Antibody Fv design against a FIMAH domain-containing protein

The starting design is an antibody Fv that sits against a helical face of a FIMAH domain-containing protein from Bacillaceae.

Target sequence, possibly one domain of the protein: MKVLVEDFEEAGEFTSDNAAHSLNMHLTAVERFENQEAAEKVINHMNSFKLLLDQQKDNELISENAYETLQSASDILIDQWE

Starting design: VH: DVQLQESGPSLVKPSQTLSLTCSVTGDDITDFKSSWIRKFPGNRLEYMGYVNFDGSLGYNPSLKSRISITRDTSKNQYYLDLNSVTTEDTATYYCANDLPQYWGQGTLVTVSA VL: DIVLTQSPATLSVTPGNSVSLSCRASQSVSNYFHWYQQKSHESPRLLIKYASRRNSGIPSRFSGSGSGTDFTLSINSVETEDFGMYFCQQGASTISTFGGGTKLEIK

Predicted starting complex, target first:
């Protein structure tokens, strides 16, 4: 998922560098929890990531395309850890 | 399982600063959101603020000029400072993690002359 | 602020009967919504997270439903240890808010 965020950033799908950076900080924590096989932490942090996406969309910081793609990928990841 | 324990004074005089410590065991405070929540007489809960896993802060606007939340990751502790207290700040203070997921035992702080 | 209105304020129930507790948000909170139990002289306990997901260790007689603005906590076949306060919480805002609570008491 971090590669997706970086690709969208390079494509200009975010209106600020802080928006992409905030998403990547969450995903860095999730990667650590994935490596620890900490399912509850993965799910909790991915739900926080989804909330941050909703907030960025509401504040016009992220394109509809990047928003929908990242939300779908988040749901798939949560389902894998449930 | 995460365990959280509040510590600090039970009695504070008006105009002073209320300072509390939350000691956390069983998990790392850099892995979750660390919150302070208080319960007033009459069962009203108020979310006071947080320090997130990454060190970012959020404060309740009603407290923003008076509240400070800090942490010491080497001690796995985080702290509440509430300045200029009045009798209206009398409450049970809880530290809590994430949603919250786990809550401390709570500590009653009375503000009285 | 997002205001959460819990109803009823007090529910009297005979053990063995089922109850539903209501919480309404002043604006949509999606599923960023949680339920807590607090018994006398204890700290709150997370029951239901994200509207419908039961927290680990919570008995199956507890269930949550709803999304957006209207949420319900259901307790099937109330047991004596279930009496106490129940609070709802929204996690959609940067700073969370709580409902005023519902007291579940023995009839």
């Amino acid at each position: 998922m971090k590669v997706l965020v970086e690709d969208f950033e390079e494509a200009g799908e975010f209106t600020s560098d802080n928006a992409a950076h905030s998403l990547n900080m969450h995903l860095t924590a999730v990667e650590r929890f994935e490596n620890q096989e900490a399912a509850e932490k993965v799910i909790n942090h991915m739900n926080s990531f989804k909330l941050l996406l909703d907030q960025q969309k509401d504040n016009e910081l992220i394109s509809e395309n990047a928003y929908e793609t990242l939300q779908s990928a988040s749901d798939i990841l949560i389902d894998q850890w449930e | 399982d995460v365990q959280l324990q509040e510590s600090g004074p039970s009695l504070v005089k008006p105009s002073q600063t209320l300072s509390l410590t939350c000691s956390v065991t069983g998990d790392d405070i850099t892995d979750f959101k660390s919150s302070w929540i208080r319960k007033f007489p009459g069962n009203r809960l108020e979310y006071m603020g947080y320090v997130n896993f990454d060190g970012s802060l959020g404060y309740n606007p009603s407290l923003k000029s008076r509240i400070s939340i800090t942490r010491d990751t080497s001690k796995n502790q985080y702290y509440l400072d509430l300045n200029s207290v009045t009798t209206e700040d009398t409450a049970t203070y809880y530290c809590a993690n994430d949603l919250p997921q786990y809550w401390g035992q709570g500590t009653l702080v009375t503000v009285s002359a | 602020d997002i205001v959460l209105t819990q109803s009823p304020a007090t529910l009297s129930v005979t053990p063995g009967n089922s109850v539903s507790l209501s919480c309404r948000a002043s604006q949509s909170v999606s599923n960023y919504f949680h339920w807590y139990q607090q018994k006398s002289h204890e700290s709150p306990r997370l029951l239901i997270k994200y509207a419908s997901r039961r927290n680990s260790g919570i008995p199956s007689r507890f269930s949550g439903s709803g999304s957006g603005t209207d949420f319900t906590l259901s307790i099937n076949s109330v047991e004596t240890e279930d009496f106490g306060m129940y609070f709802c919480q929204q996690g959609a805002s940067t700073i969370s808010t709580f409902g005023g609570g519902t007291k579940l008491e023995i009839k």

All structures and changes in binding described here are computed predictions, not measurements. Binder residues are marked HC (heavy chain) or LC (light chain), and numbering is sequential along each chain.

In CDR-H1, HC D27 forms a salt bridge with target K41, while HC D31 pairs with target R32 and K41, rests against F33 and makes a backbone hydrogen bond to H45. In CDR-H2, HC F53 covers target M25, H26, A29 and H45, and HC D54 touches target M25. LC Y32 meets target L51 and D54, and LC Y50 lies against target N47. LC K49 pairs with target E40, and LC R53 reaches target I43 and E82.

What happens when HC L99->I in CDR-H3 is combined with LC Y32->F in CDR-L1?

Result: The variant is predicted to diminish binding, so the starting design remains the reference, the best design so far and the base for further edits. HC L99 has no lasting target contact, whereas LC Y32 hydrogen-bonds to target D54 and the L51 backbone. Losing the tyrosine hydroxyl may be the cost, but the variant cannot be placed reliably and the edits are not separated.

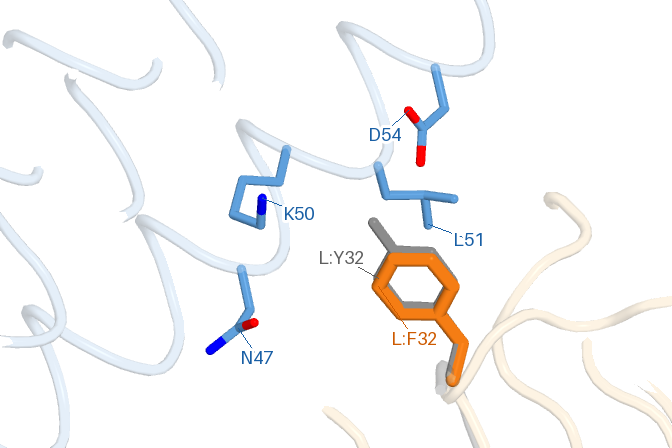
LC Y32->F overlaid on the earlier pose, with the old side chain gray, the new one orange and target N47, K50, L51 and D54 blue. Each close-up shows one of several predicted models, with close polar atoms joined by dashes; the discussion ignores those that don't recur across predictions.

How does HC D98->L in CDR-H3 fare?

Result: It is predicted to diminish binding sharply and is dropped. The aspartate only grazes target N44, and the leucine variant has no dependable pose, so contacts do not explain the loss.

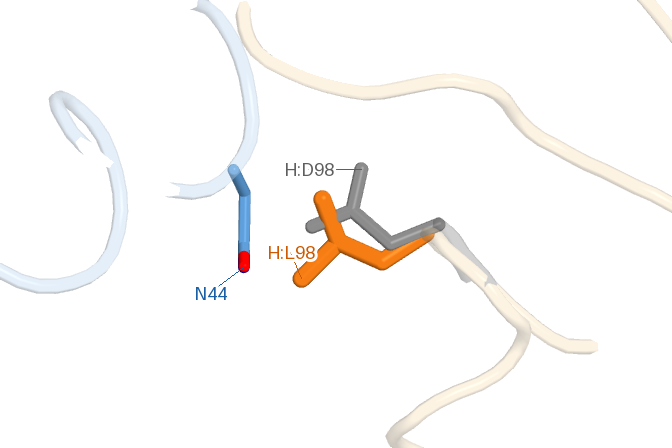
HC D98->L overlaid on the earlier pose, near target N44.

What does HC D54->Q do in CDR-H2?

Result: This edit is predicted to diminish binding greatly, and the reference stands. The aspartate rests against target M25. Glutamine is longer and uncharged, and either difference could matter, but its placement is uncertain.

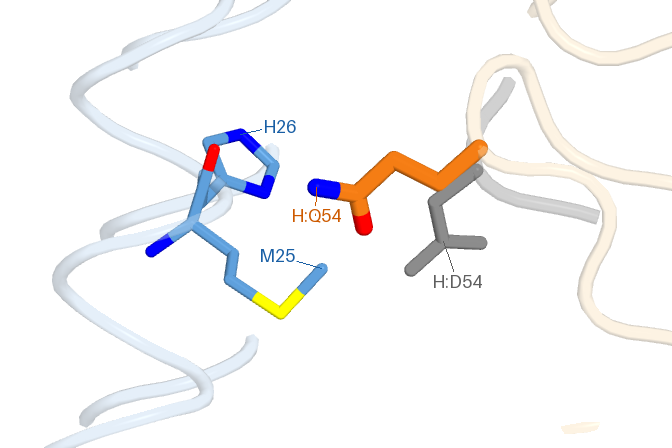
HC D54->Q beside target M25 and H26.

What follows from LC N55->S in CDR-L2 with LC A92->P in CDR-L3?

Result: The pair is predicted to diminish binding strongly and is set aside. LC N55 only brushes target E40, as LC A92 does target L51 and Q55. Proline might distort its loop, though without a reliable pose or separate variants neither edit can be blamed.

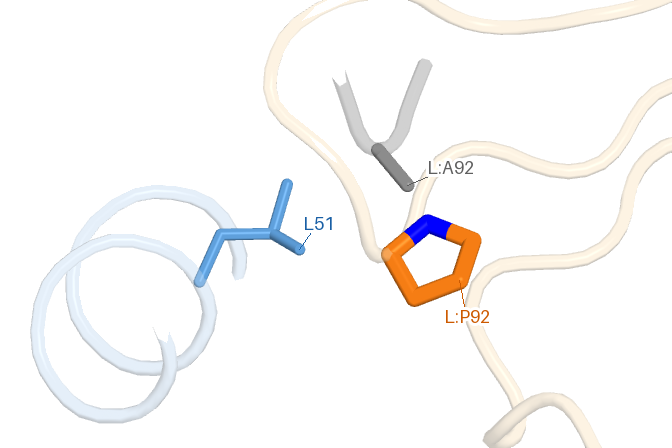
LC A92->P beside target L51.

What is the effect of HC D98->R?

Result: Arginine is predicted to boost binding, and this variant becomes the reference. Where aspartate hardly reaches target N44, the long, positive side chain forms a salt bridge with target E40. Given the leucine result, the gain probably reflects this pairing more than removal of the acid. Elsewhere, HC F32 settles against target K41, N44 and H45, while HC D27 loses its bridge to target K41.

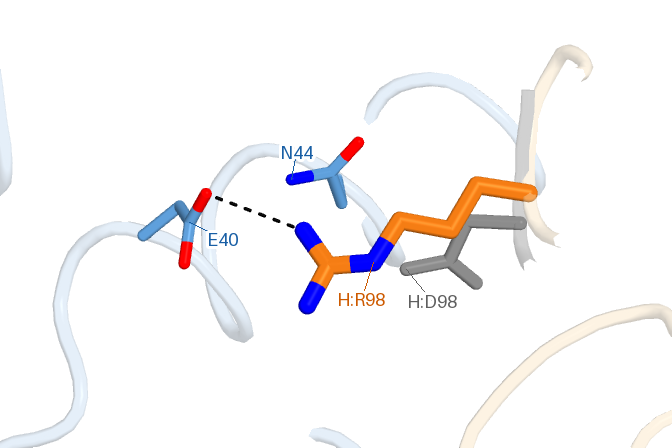
HC D98->R with target E40 and N44.

How does the design respond to LC Y50->Q in CDR-L2?

Result: The edit is predicted to diminish binding markedly and is not kept. Tyrosine lies against target N47, and a flexible glutamine may be a poor substitute for its broad ring. No trustworthy pose is available to confirm this.

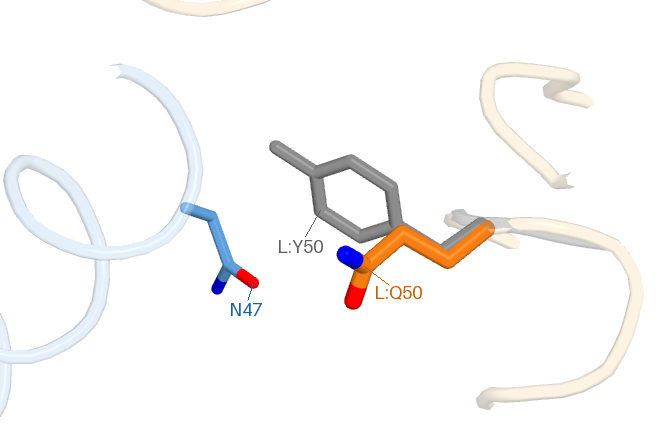
LC Y50->Q overlaid on the earlier pose, near target N47.

What about HC Y102->L in CDR-H3?

Result: The reference holds, as leucine is predicted to diminish binding severely. The tyrosine only skims target E40 and the variant has no clear placement, so direct contacts offer little explanation. The ring may instead support the loop's shape.

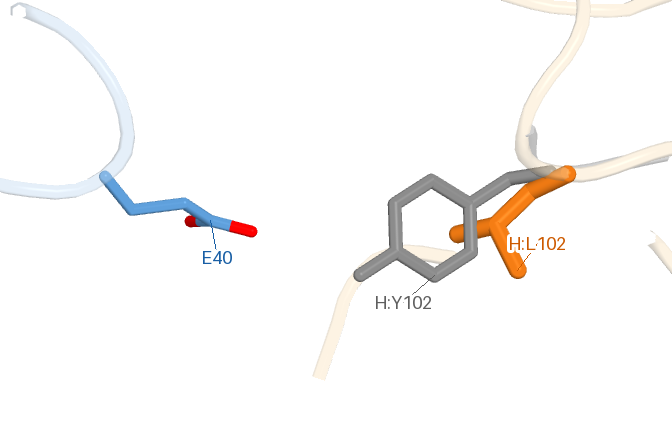
HC Y102->L overlaid on the earlier pose, near target E40.

What do HC D31->G and HC F53->Y do together?

Result: They are predicted to diminish binding greatly, and neither is retained. Glycine removes the carboxylate that pairs with target R32 and K41. Tyrosine adds a hydroxyl to a ring nestled against target M25, H26 and H45, where room may be limited. Either could be responsible, and the new pose is unresolved.

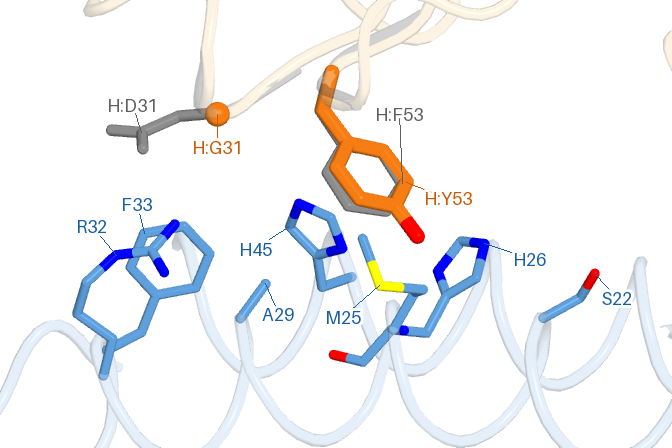
HC F53->Y and HC D31->G overlaid on the earlier pose, with target S22, M25, H26, A29, R32, F33 and H45.

What if HC F53->Y is paired with LC Y32->L?

Result: This combination is also predicted to diminish binding greatly and is discarded. Besides the altered ring at HC 53, it lacks the tyrosine that hydrogen-bonds to target D54 and the backbone of K50 and L51. No firm pose emerges. Suspicion falls on both positions, but neither is edited alone.

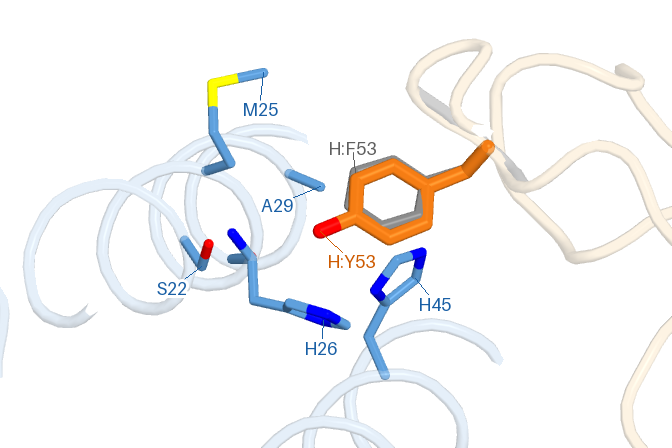
HC F53->Y overlaid on the earlier pose, with target S22, M25, H26, A29 and H45.

How do LC S30->K in CDR-L1 and LC R53->N in CDR-L2 fare?

Result: Together they are predicted to boost binding strongly, and both enter the reference. Serine has no stable contact, but lysine reaches along target D54 and forms salt bridges with D54 and D58. LC R53 by now only grazes target N47 and E82, and asparagine makes no lasting contact. A positive charge beside the acidic patch is the likelier explanation, although its contribution is not isolated.

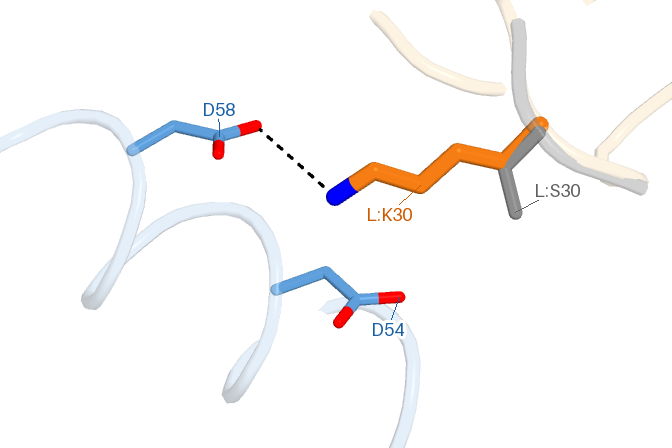
LC S30->K with target D54 and D58.

What comes of HC F32->M in CDR-H1 with HC F53->R?

Result: The variant is predicted to diminish binding steeply, leaving the reference unchanged. It gives up the ring against target K41, N44 and H45 and the ring over target M25, H26, A29 and H45. Arginine may suit the latter, partly nonpolar patch poorly, but the pose is uncertain and methionine could contribute.

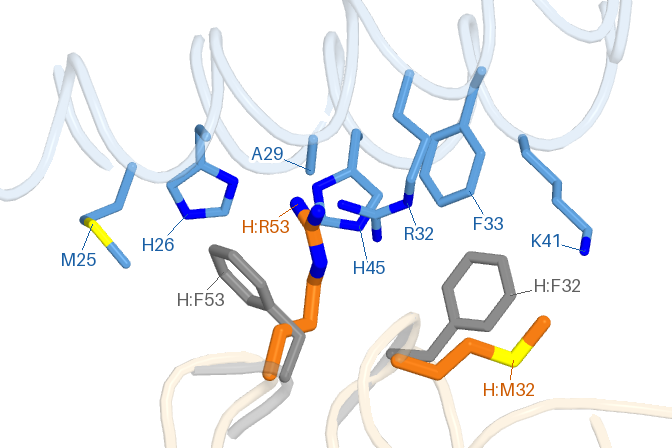
HC F53->R and HC F32->M overlaid on the earlier pose, with target M25, H26, A29, R32, F33, K41 and H45.

What happens with HC F32->E and LC A92->Y?

Result: These edits are predicted to boost binding and are carried forward. LC Y92 keeps alanine's backbone hydrogen bond to target Q55, adds packing against target L51 and Q55, and hydrogen-bonds to target D58. HC E32 gives up the ring's packing and merely brushes target K41. Meanwhile, HC D27 regains its bridge to that lysine, HC D31 packs against it, and LC K30 loses its bridge to target D54. The tyrosine's reach plausibly helps, but this variant cannot divide the credit.

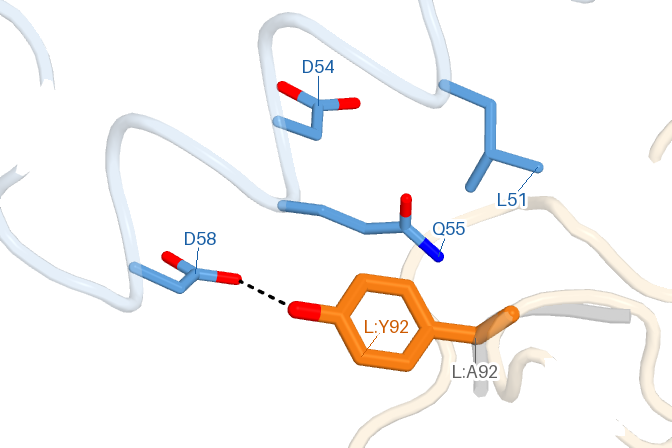
LC A92->Y with target L51, D54, Q55 and D58.

What is the effect of HC D31->T alongside LC G91->L in CDR-L3?

Result: The pair is predicted to diminish binding sharply and is not adopted. Threonine retains the packing and backbone hydrogen bond, but trades salt bridges with target R32 and K41 for a hydrogen bond to K41. That lysine now pairs with HC E32 and also lies near the like charge of HC R98. LC 91 scarcely meets target L51 before or after. Poorer charge matching is a reasonable inference, though replacing glycine could also strain CDR-L3.

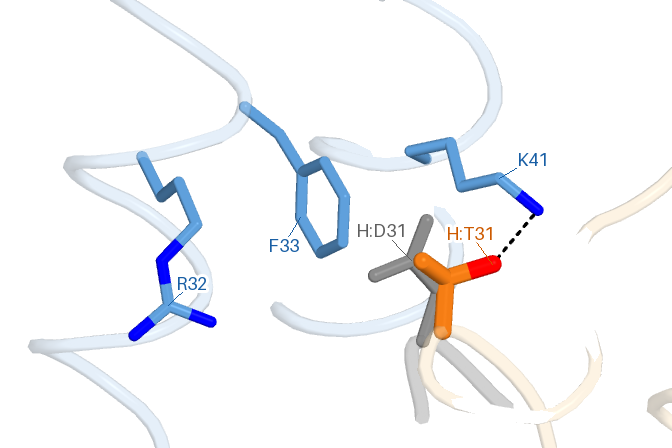
HC D31->T with target R32, F33 and K41.

What does HC D27->E do?

Result: The longer acid is predicted to boost binding and joins the reference. It keeps the salt bridge to target K41 and now also lies against that residue, while HC E32 gains a hydrogen bond and packing with target N44. The extra methylene may let the loop sit more comfortably while preserving the charge pair.

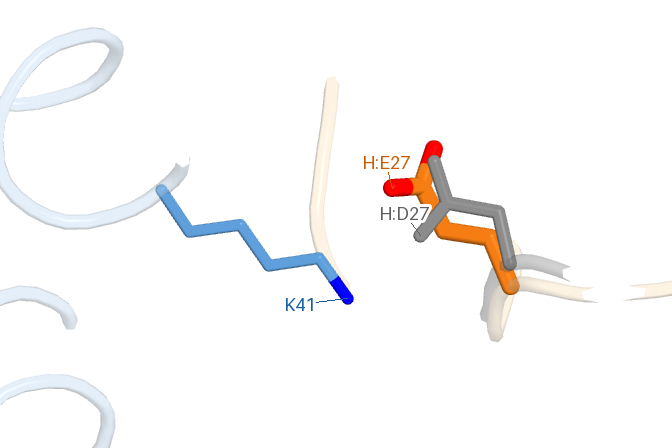
HC D27->E beside target K41.

How does the design respond to HC R98->L with LC Y50->S?

Result: These changes are predicted to diminish binding heavily, so the reference stays. Leucine touches target N44 but cannot form the bridge to target E40, and serine loses the ring's contact with target N47. HC E32 also lets go of target N44. Both edits may cost something, in keeping with the earlier single edits at these positions.

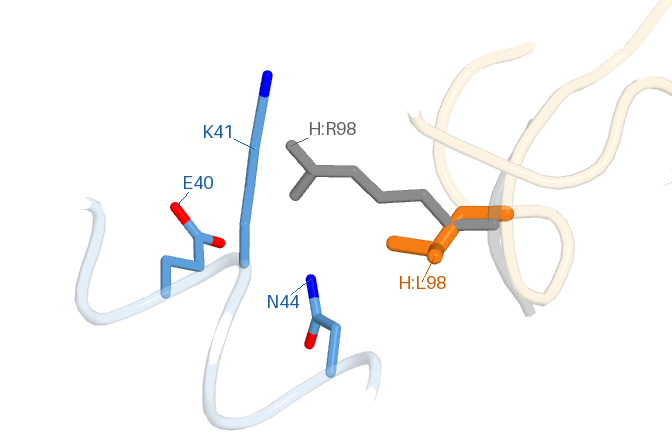
HC R98->L with target E40, K41 and N44.

What follows from HC E32->R?

Result: Reversing the charge is predicted to diminish binding greatly, and glutamate stays. The glutamate hydrogen-bonds to and rests on target N44, whereas the arginine variant cannot be positioned with confidence. Since neutral phenylalanine is also accommodated here, the trouble may be a long, positive side chain near target K41.

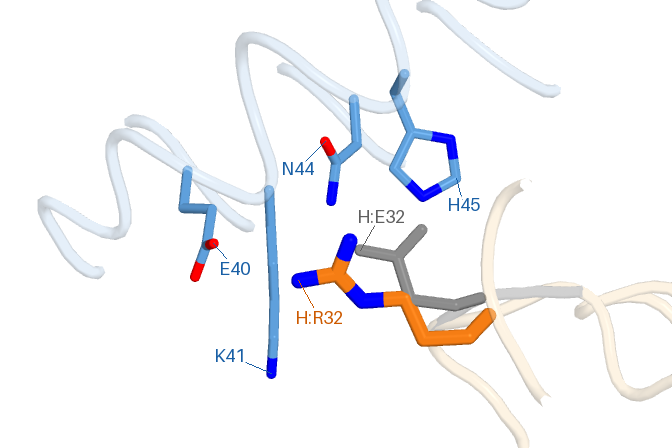
HC E32->R overlaid on the earlier pose, with target E40, K41, N44 and H45.

What about LC Y92->A?

Result: Returning to alanine is predicted to diminish binding, so tyrosine is kept. The backbone hydrogen bond to target Q55 survives, but the packing on Q55 and the hydrogen bond to target D58 disappear, as does HC E32's packing on target N44. This single edit supports a contribution from the tyrosine side chain itself.

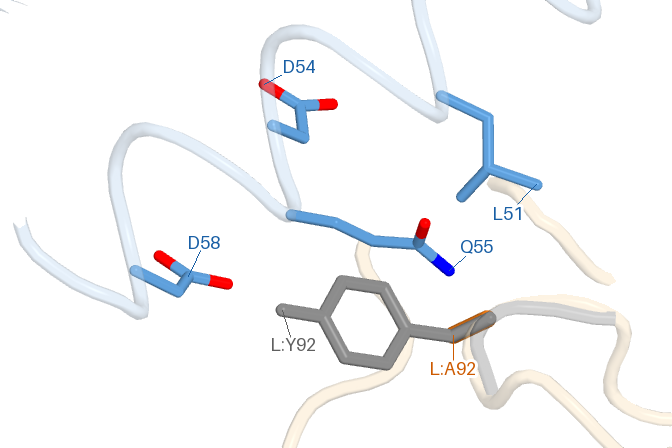
LC Y92->A with target L51, D54, Q55 and D58.

What do HC D31->Y and HC Y102->L do together?

Result: They are predicted to diminish binding severely and are left out. HC Y31 lies against target R32 and F33 and keeps the backbone hydrogen bond to target H45, but lacks aspartate's salt bridges. HC E32 switches from target N44 to a bridge with K41, and HC F53 loses its packing on target H45. HC 102 has no persistent contact in either form, yet leucine there was costly alone, so the lost bridges cannot take all the blame.

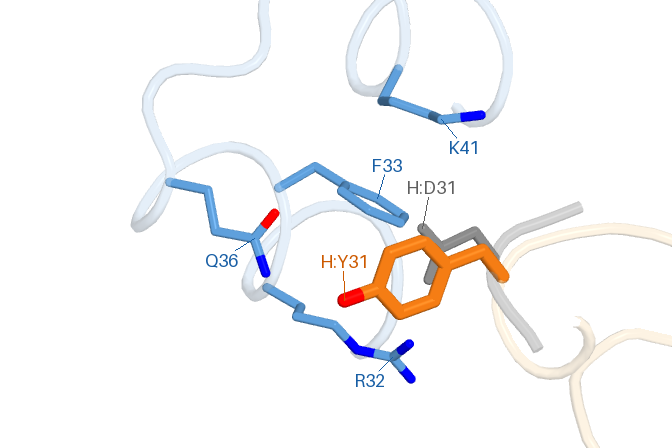
HC D31->Y with target R32, F33, Q36 and K41.

The best design overall carries HC D27->E, HC F32->E, HC D98->R, LC S30->K, LC R53->N and LC A92->Y. Together these edits are predicted to boost binding greatly over the start, and the interface is modelled with confidence.

Final design: VH: DVQLQESGPSLVKPSQTLSLTCSVTGEDITDEKSSWIRKFPGNRLEYMGYVNFDGSLGYNPSLKSRISITRDTSKNQYYLDLNSVTTEDTATYYCANRLPQYWGQGTLVTVSA VL: DIVLTQSPATLSVTPGNSVSLSCRASQSVKNYFHWYQQKSHESPRLLIKYASNRNSGIPSRFSGSGSGTDFTLSINSVETEDFGMYFCQQGYSTISTFGGGTKLEIK

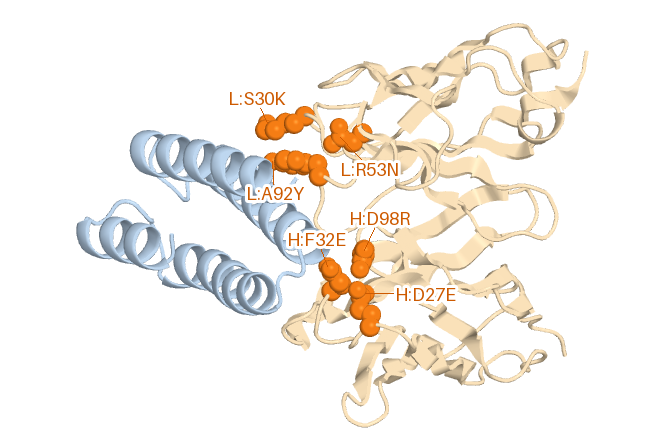
The whole final complex, with the target pale blue, the binder pale orange and side chains that differ from the start as orange spheres.

The predictions favor a binder that matches this target's charged patches. Acids face target R32 and K41, with aspartate at HC 31 and glutamate preferred at HC 27. Arginine at HC 98 meets target E40, and lysine at LC 30 meets target D54 and D58. Glutamate at HC 32 fits beside target N44, though its advantage over phenylalanine is not isolated.

The favored design also relies on aromatic rings: phenylalanine at HC 53 over target M25, H26, A29 and H45, and tyrosines at LC 32 against target L51 and D54, at LC 50 against target N47, and at LC 92 against target Q55 and D58.

Single edits argue against arginine at HC 32, leucine at HC 98, glutamine at LC 50 and alanine at LC 92. Paired edits suggest, less directly, avoiding replacement of HC D31, HC F53 and LC Y32. The predictions also favor keeping HC D54 and HC Y102, even though they touch little of the target.